Q: The target is UPF0758 protein Daud_1467 (MPN domain) from Desulforudis audaxviator: TVRTPEEAAGLVMEEMRYFDREHFWALVLNTKNRVLAVEKVSVGTLNSSSVHPRELFKNAIRRSAAALILVHNHPSGDPAPSPQDIELTQRLFEAGEIVGIKVLDHIIIGDNKFTSLKLEGLF

The starting minibinder is: SDSERDDRRLARLVADLEQIQPDLEEIAREEEERLGADSPEARELANAIRIFLRRFAGLKRALREVRARQ

A model of the two together, with the target as the first chain:
């Protein structure tokens, strides 16, 4: 189960910290906060054209998601969010509230460091 | 202005969700064929889609109200 940002980051840190490009994944959770799947959404610079709400939520519905945790890495090793990261998170959160699949957090993975946008109050 | 920014956000949200709706209908049909119409899982999916459509209709009404005032 995944109950904290630390636990979410711990699941993906060793794999994602070493990527040389940005990877955006969604952890698909059931109602008991167990990870049903890791959906690999995109590779490359993140922006509104590379992470599409349509594709994210279509796949989440196919997997019977109750909730999602978004994760992506910064190859620089610095997990500080860009304004684009924040805007994307807010857009996905709003769509999820209508679709009925809650976006619980967005975790940015750096070099053995992470940022939780939920803990930072950014969405 | 803040009002114009909020209106643009509402329009984008409606556009994003409009793109999802045909996919949801297809998924519901596929799951009903796979699981049978009486399956609890298929009924749960159909209920989820009904709830989404009700919420989405409300969202679309809100956007129409905004555009009627412009």
């Amino acid at each position: 189960t995944v109950r904290t940002p630390e636990e979410a980051a711990g699941l993906v840190m060793e794999e994602m910290r070493y990527f040389d490009r940005e990877h955006f994944w969604a952890l698909v959770l059931n109602t008991k906060n167990r990870v049903l799947a890791v959906e690999k959404v995109s590779v490359g610079t993140l922006n509104s054209s590379s992470v599409h709400p349509r594709e994210l939520f279509k796949n989440a519905i196919r997997r019977s998601a109750a909730a999602l945790i978004l994760v992506h890495n910064h190859p620089s090793g610095d997990p500080a969010p860009s304004p684009q990261d924040i805007e994307l998170t807010q857009r996905l959160f709003e769509a999820g509230e209508i679709v009925g699949i809650k976006v619980l957090d967005h975790i940015i993975i750096g070099d053995n460091k992470f940022t939780s946008l939920k803990l930072e109050g950014l969405f | 202005s803040d009002s114009e920014r909020d209106d643009r956000r509402l329009a984008r949200l409606v556009a994003d969700l409009e793109q999802i709706q045909p996919d949801l209908e297809e998924i519901a049909r596929e799951e009903e064929e796979r699981l049978g119409a009486d399956s609890p899982e298929a009924r749960e999916l159909a209920n989820a889609i009904r709830i989404f459509l009700r919420r989405f209709a409300g969202l679309k009404r809100a956007l129409r109200e905004v555009r009627a005032r412009q």

Where do they meet?

A: At a mostly helical target site, where hydrophobic Pro53, Phe57, Ile61, Ala95, Ile98 and Val99 lie among charged Arg54, Lys58, Arg62, Glu87, Arg91 and Glu94. Binder positions discussed up to 34 sit on helix 1, and those from 52 on helix 2. All structures and binding outcomes here are computed, not measured.

Q: Binder Asp16 touches target Pro53 and pairs with target Arg91; Leu59 grazes target Ile98. Is Asp16Tyr/Leu59Tyr a help, a hindrance, or neither?

A: A major predicted hindrance. No reliable binding arrangement emerges, perhaps because tyrosine cannot replace the salt bridge.

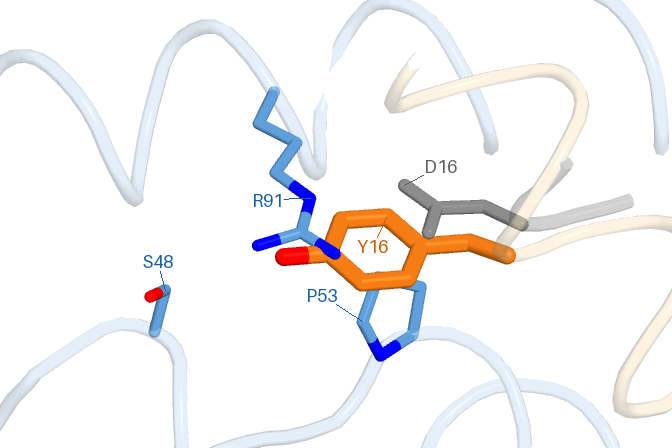
Asp16Tyr overlaid on the earlier pose, with the old side chain gray, the new orange, and target Pro53 and Arg91 blue. In every panel, a dashed line is a polar contact in that particular model; the text counts only contacts that most of the models share.

Q: Glu30 pairs with target Arg62. Could Asp16Tyr/Glu30Asp cost the binder some grip?

A: Yes, the predicted grip loosens sharply, leaving no dependable pose. Suspicion falls on the shared Tyr16, though it never appears alone.

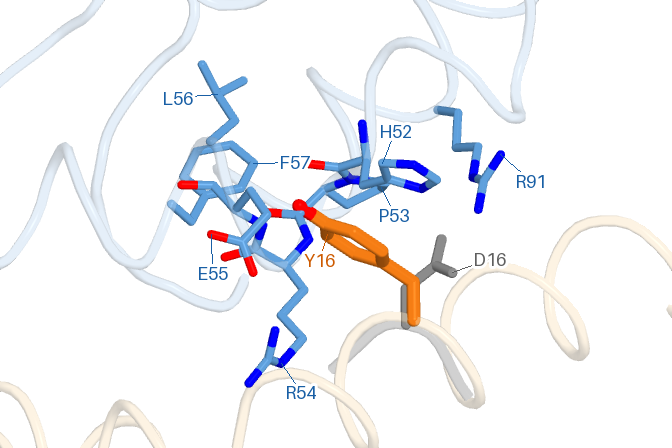
Asp16Tyr overlaid on the earlier pose, near target Pro53, Arg54 and Arg91.

Q: Gln19 makes a backbone hydrogen bond to target Arg54. How does Gln19Trp/Glu30Gln look?

A: Very poor; predicted binding deteriorates, with no trustworthy placement. Added bulk or lost charge could be responsible.

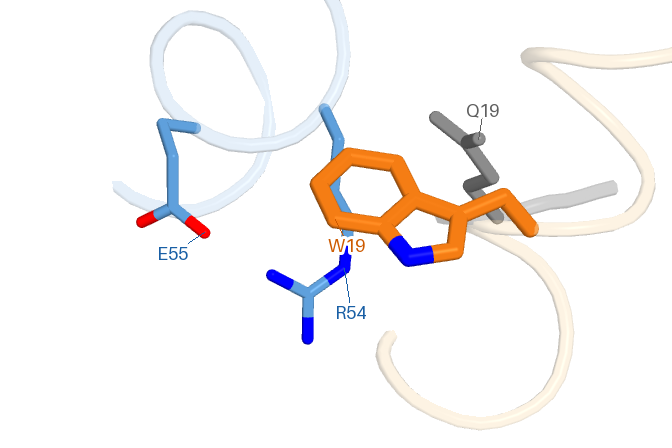
Gln19Trp overlaid on the earlier pose, near target Arg54 and Glu55.

Q: Arg9 forms a salt bridge with target Glu94. Does Arg9Lys/Asp16Glu improve complementarity?

A: No, modelled binding worsens greatly. Glu16 keeps aspartate's partners, but Lys9 finds none steadily, suggesting that charge alone is insufficient.

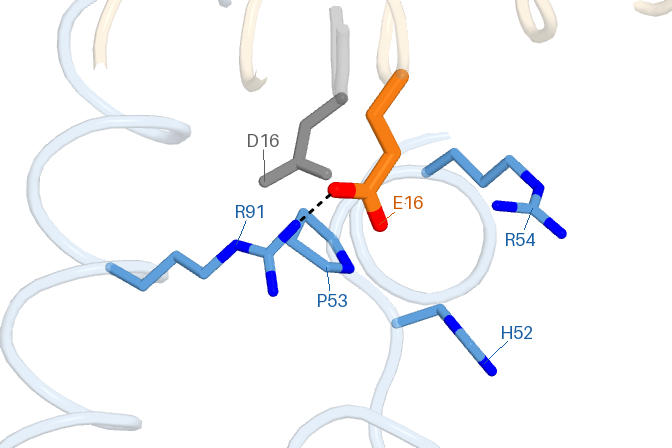
Asp16Glu near target Pro53 and Arg91.

Q: Binder Glu31 has no stable target contact. With Gln19Glu/Glu31Arg, should we expect improvement?

A: Yes, improvement is expected, and this candidate becomes the current lead. Glu19 hydrogen-bonds to target His52 and rests against target Arg54, while Arg31 reaches target Ile61's backbone. Either mutation could explain the gain.

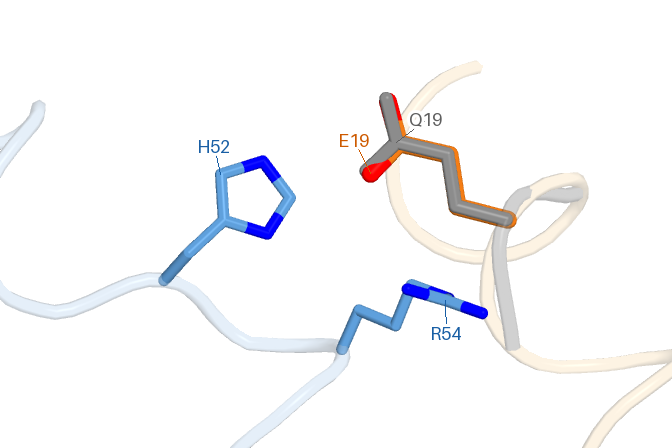
Gln19Glu near target His52 and Arg54.

Q: Beside Glu19, Ile20 nestles against target Pro53, Arg54, Phe57 and Val99. What is your verdict on Glu19Ala/Ile20Arg?

A: A severe predicted hindrance, with no convincing pose. Alanine cannot bond to target His52, and arginine probably suits the largely hydrophobic pocket badly.

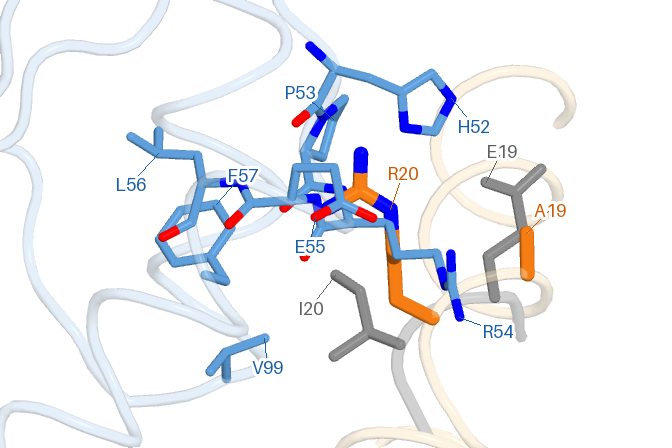
Glu19Ala/Ile20Arg overlaid on the earlier pose, near target His52, Phe57 and Val99.

Q: Phe52 covers target Ile98 and Val99. Could Glu19Leu/Phe52Met cost some grip?

A: Yes, the modelled grip loosens. Leu19 keeps target Arg54 but loses target His52, and Met52 trades target Ile98 for Ile61. Either loss may matter.

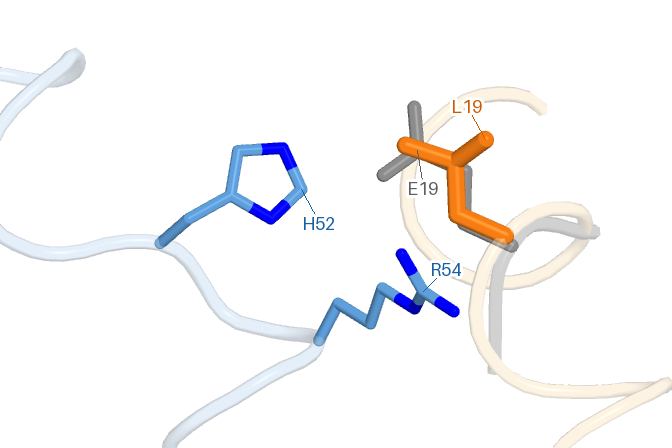
Glu19Leu near target His52 and Arg54.

Q: Binder Arg34 lacks a steady target partner. How does Glu19Leu/Arg34Ala look?

A: Very poor; predicted binding deteriorates, and placement becomes uncertain. Losing the bond to target His52 may contribute, but contacts don't explain the steeper fall.

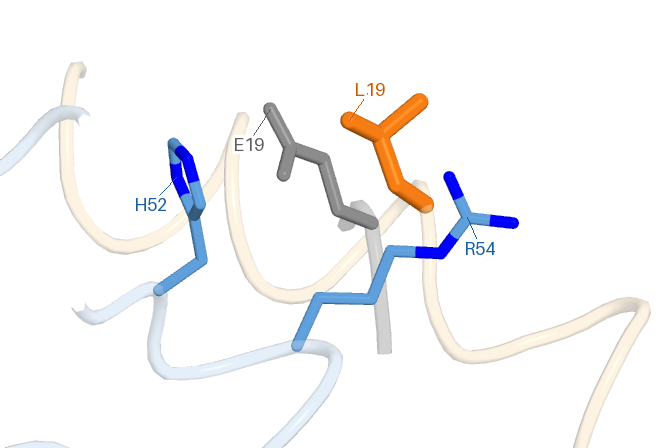
Glu19Leu beside target His52 and Arg54.

Q: Phe52 and, faintly, Leu59 both meet target Ile98. Does Phe52Trp/Leu59Val improve complementarity?

A: Yes, computed binding improves, making this the current lead. Trp52 covers target Ile98 and Val99, and Val59 now sits against that isoleucine. The larger ring and compact valine may fit this patch better together.

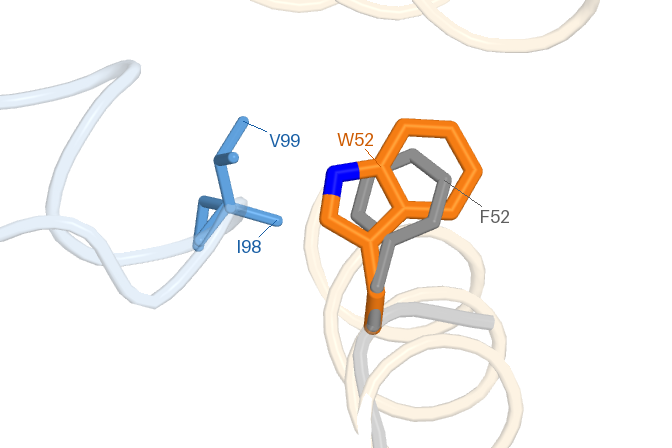
Phe52Trp near target Ile98 and Val99.

Q: Leu17, like Val59, leans on target Ile98. Should Leu17Ile/Val59Met improve the binder?

A: No, expect a steep decline. Both retain that contact and Ile17 adds target Ala95, so the contacts leave this unexplained.

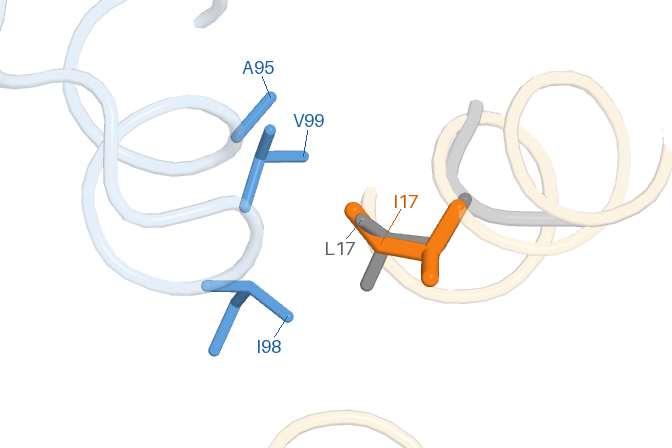
Leu17Ile near target Ala95, Ile98 and Val99.

Q: Glu26 only brushes target Arg62, as Phe56 does target Ile98. Does Glu26Val/Phe56Ile help or hinder?

A: It greatly hinders predicted binding. Val26 has no steady partner, Ile56 stays marginal, and the binder shifts, separating its Arg12 from target Glu87 and Arg91. Peripheral residues may help set the pose.

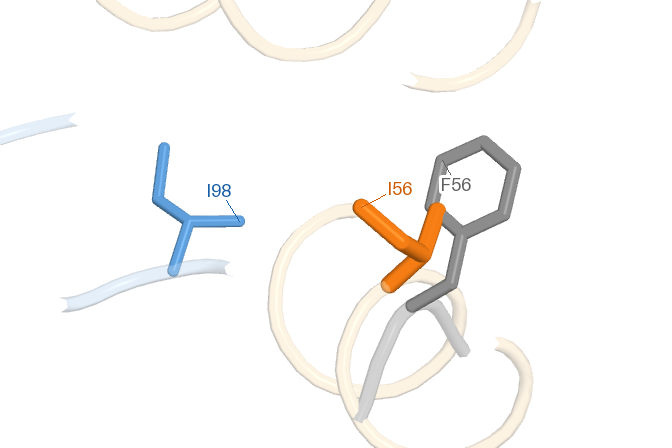
Phe56Ile near target Ile98, with the old binder overlaid on the new pose.

Q: Arg9 holds target Glu94, and Ile20 now meets target Phe57 and Val99. Could Arg9Ile/Ile20Met weaken the grip?

A: Yes, the predicted grip loosens drastically. The pose moves, Ile9 disengages, and Met20 meets target Arg54, Phe57 and Lys58. The missing salt bridge and altered packing are both plausible causes.

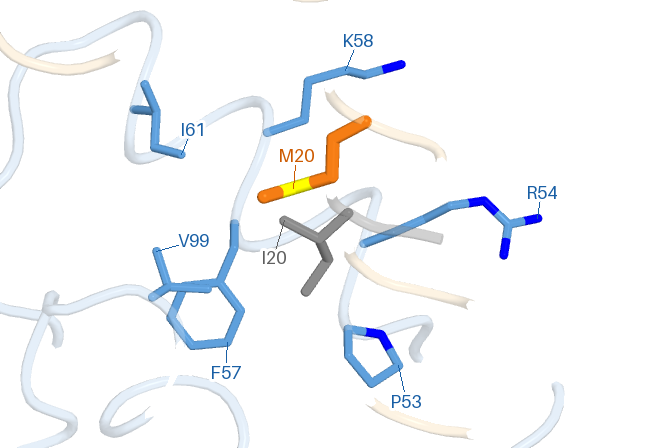
Ile20Met near target Arg54, Phe57, Lys58 and Val99.

Q: Leu13 lies against target Glu94 and Ala95, and Asp16 against target Pro53 and Arg91. How does Leu13Asn/Asp16Glu look?

A: Very poor for modelled binding. Glu16 keeps only the salt bridge, and polar Asn13 merely skims the target, probably sacrificing hydrophobic packing.

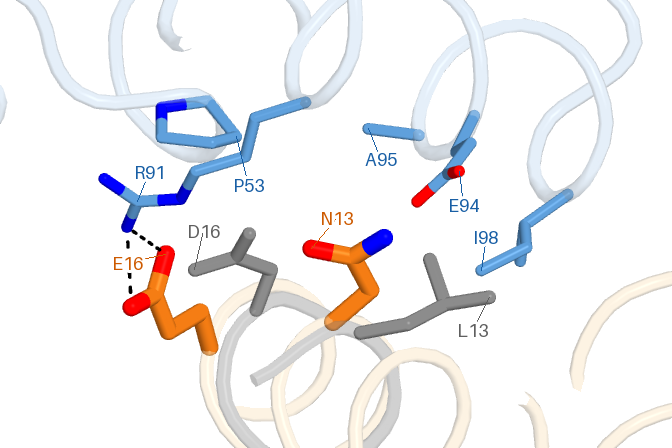
Leu13Asn/Asp16Glu near target Arg91, Glu94 and Ala95.

Q: Does Asp16Gln/Ile20Val, changing the partners of target Arg91 and Phe57, improve complementarity?

A: No, computed binding worsens greatly. In a shifted pose, neutral Gln16 loses the salt bridge, and Val20 leaves target Phe57 and Val99 for Arg54 and Lys58. Two anchors seem to fail together.

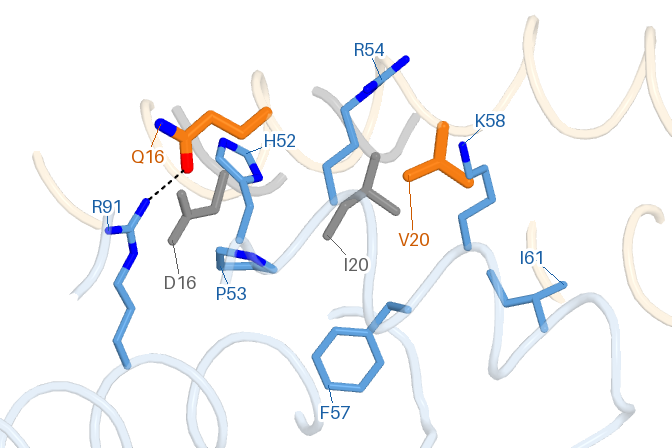
Asp16Gln/Ile20Val near target Arg54, Phe57 and Arg91.

Q: Arg55 hydrogen-bonds to the backbone of target Glu97 and Ile98, while Arg9 pairs with target Glu94. Should we expect improvement from Arg9His/Arg55Ile?

A: No, expect a large decline. His9 offers a hydrogen bond in place of the salt bridge, and Ile55 touches target Ile98 without bonding. Arginine's long, charged side chain is probably missed at one or both positions.

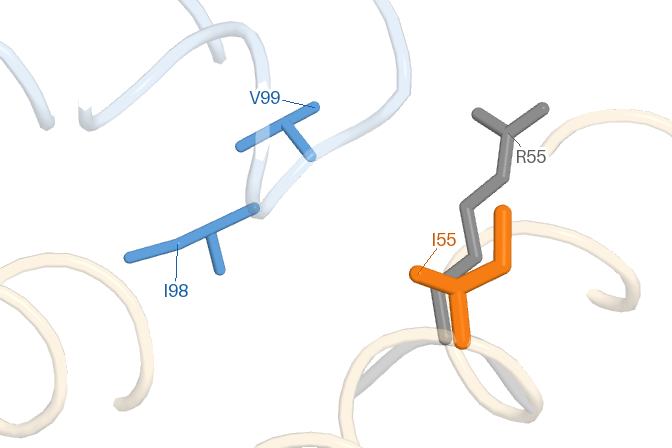
Arg55Ile near target Ile98 and Val99, with the old binder overlaid on the new pose.

Q: Leu13 contacts target Glu94 and Ala95, and Glu30 target Arg62. What is your verdict on Leu13Val/Glu30Ala?

A: A major predicted hindrance. Val13 keeps its partners and adds target Ile98, but Ala30 loses the salt bridge and Glu19 releases target His52. Those polar losses may dominate.

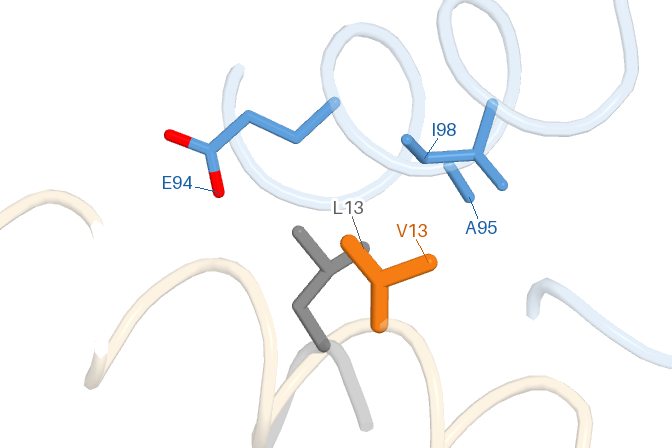
Leu13Val near target Glu94, Ala95 and Ile98.

Q: Glu19 engages target His52 and Arg54; Ile27 rests on target Ile61 and Arg62. Could Glu19Trp/Ile27Asp cost some grip?

A: Yes, the modelled grip loosens greatly. The binder shifts and Asp27 pairs with target Arg62, but the mutated residues give up target His52 and Ile61. A new salt bridge apparently cannot compensate.

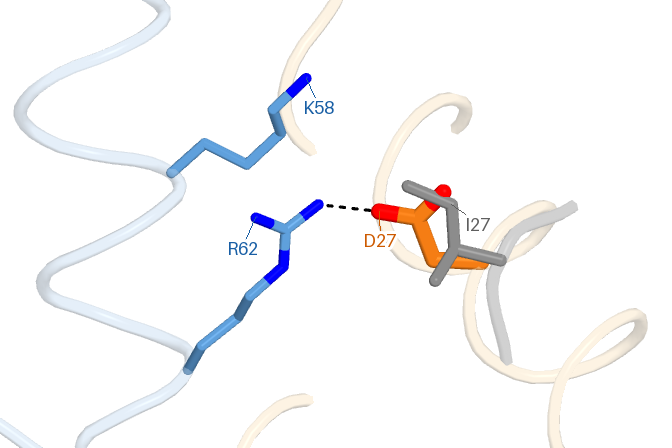
Ile27Asp near target Lys58 and Arg62, with the old binder overlaid on the new pose.

Q: Arg12 pairs with target Glu87 but lies against the like-charged target Arg91. How does Arg12Lys/Glu19Asn look?

A: Very poor; predicted binding deteriorates. Lys12 keeps both partners, but Asn19 misses target His52, and Ile20 loses target Phe57 and Val99. Asparagine may be too short.

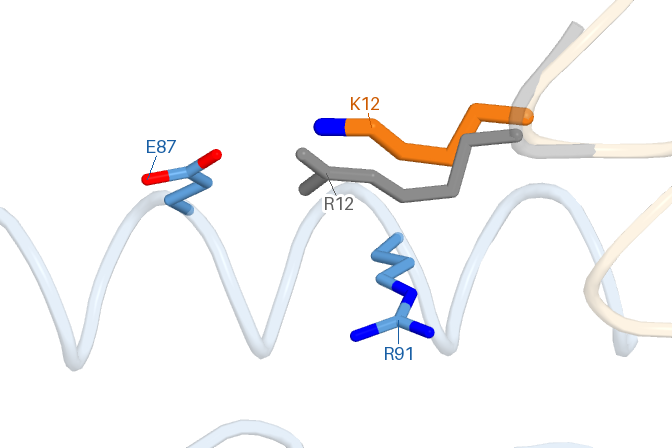
Arg12Lys near target Glu87 and Arg91.

Q: Trp52 covers target Ile98 and Val99, and Glu19 bonds to target His52. Does Glu19Leu/Trp52Met improve complementarity?

A: No, computed binding worsens. Leu19 lacks that bond, and Met52 again exchanges target Ile98 for Ile61, consistent with a preference for glutamate at 19, an aromatic at 52, or both.

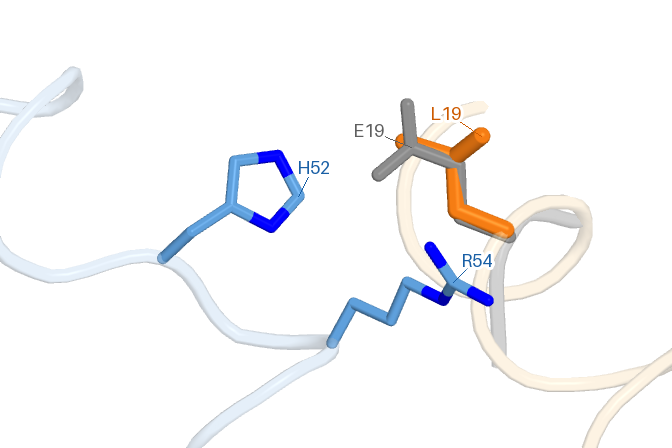
Glu19Leu alongside target His52 and Arg54.

Q: Which candidate ranks best overall?

A: The one carrying Gln19Glu/Glu31Arg/Phe52Trp/Leu59Val, with a confidently modelled interface and far better predicted binding than the start: SDSERDDRRLARLVADLEEIQPDLEEIAREREERLGADSPEARELANAIRIWLRRFAGVKRALREVRARQ

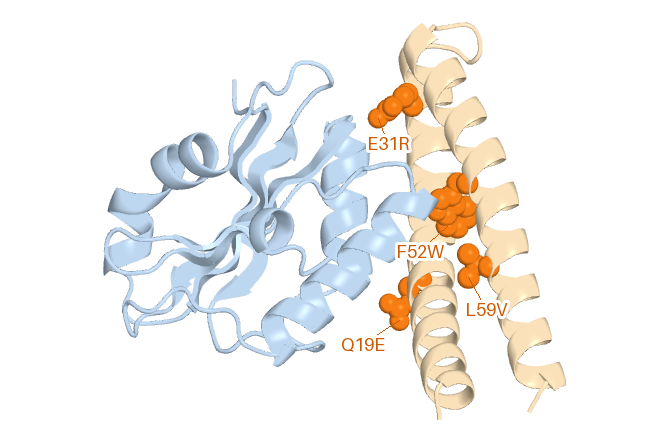
The final complex, with the target pale blue, the binder pale orange and the mutated side chains as orange spheres.

Q: What does this target want from a binder?

A: The predictions favor a hydrophobic core. On helix 1, Leu13 meets target Ala95, Leu17 meets target Ile98, Ile20 meets target Phe57 and Val99, and Leu24 and Ile27 meet target Ile61. From helix 2, aromatic Trp52 and compact Val59 cover target Ile98.

Around that core they favor matched charges: binder Asp16, Asp23 and Glu30 face target Arg91, Arg54 and Arg62, while binder Arg9 and Arg12 face target Glu94 and Glu87. Glu19 hydrogen-bonds to target His52, and arginines at 31 and 55 reach the target's backbone.

They disfavor removing those salt bridges, putting polar residues in the core, and assuming that conservative or peripheral swaps are harmless. Because the mutations come in pairs, each single-position preference remains an inference.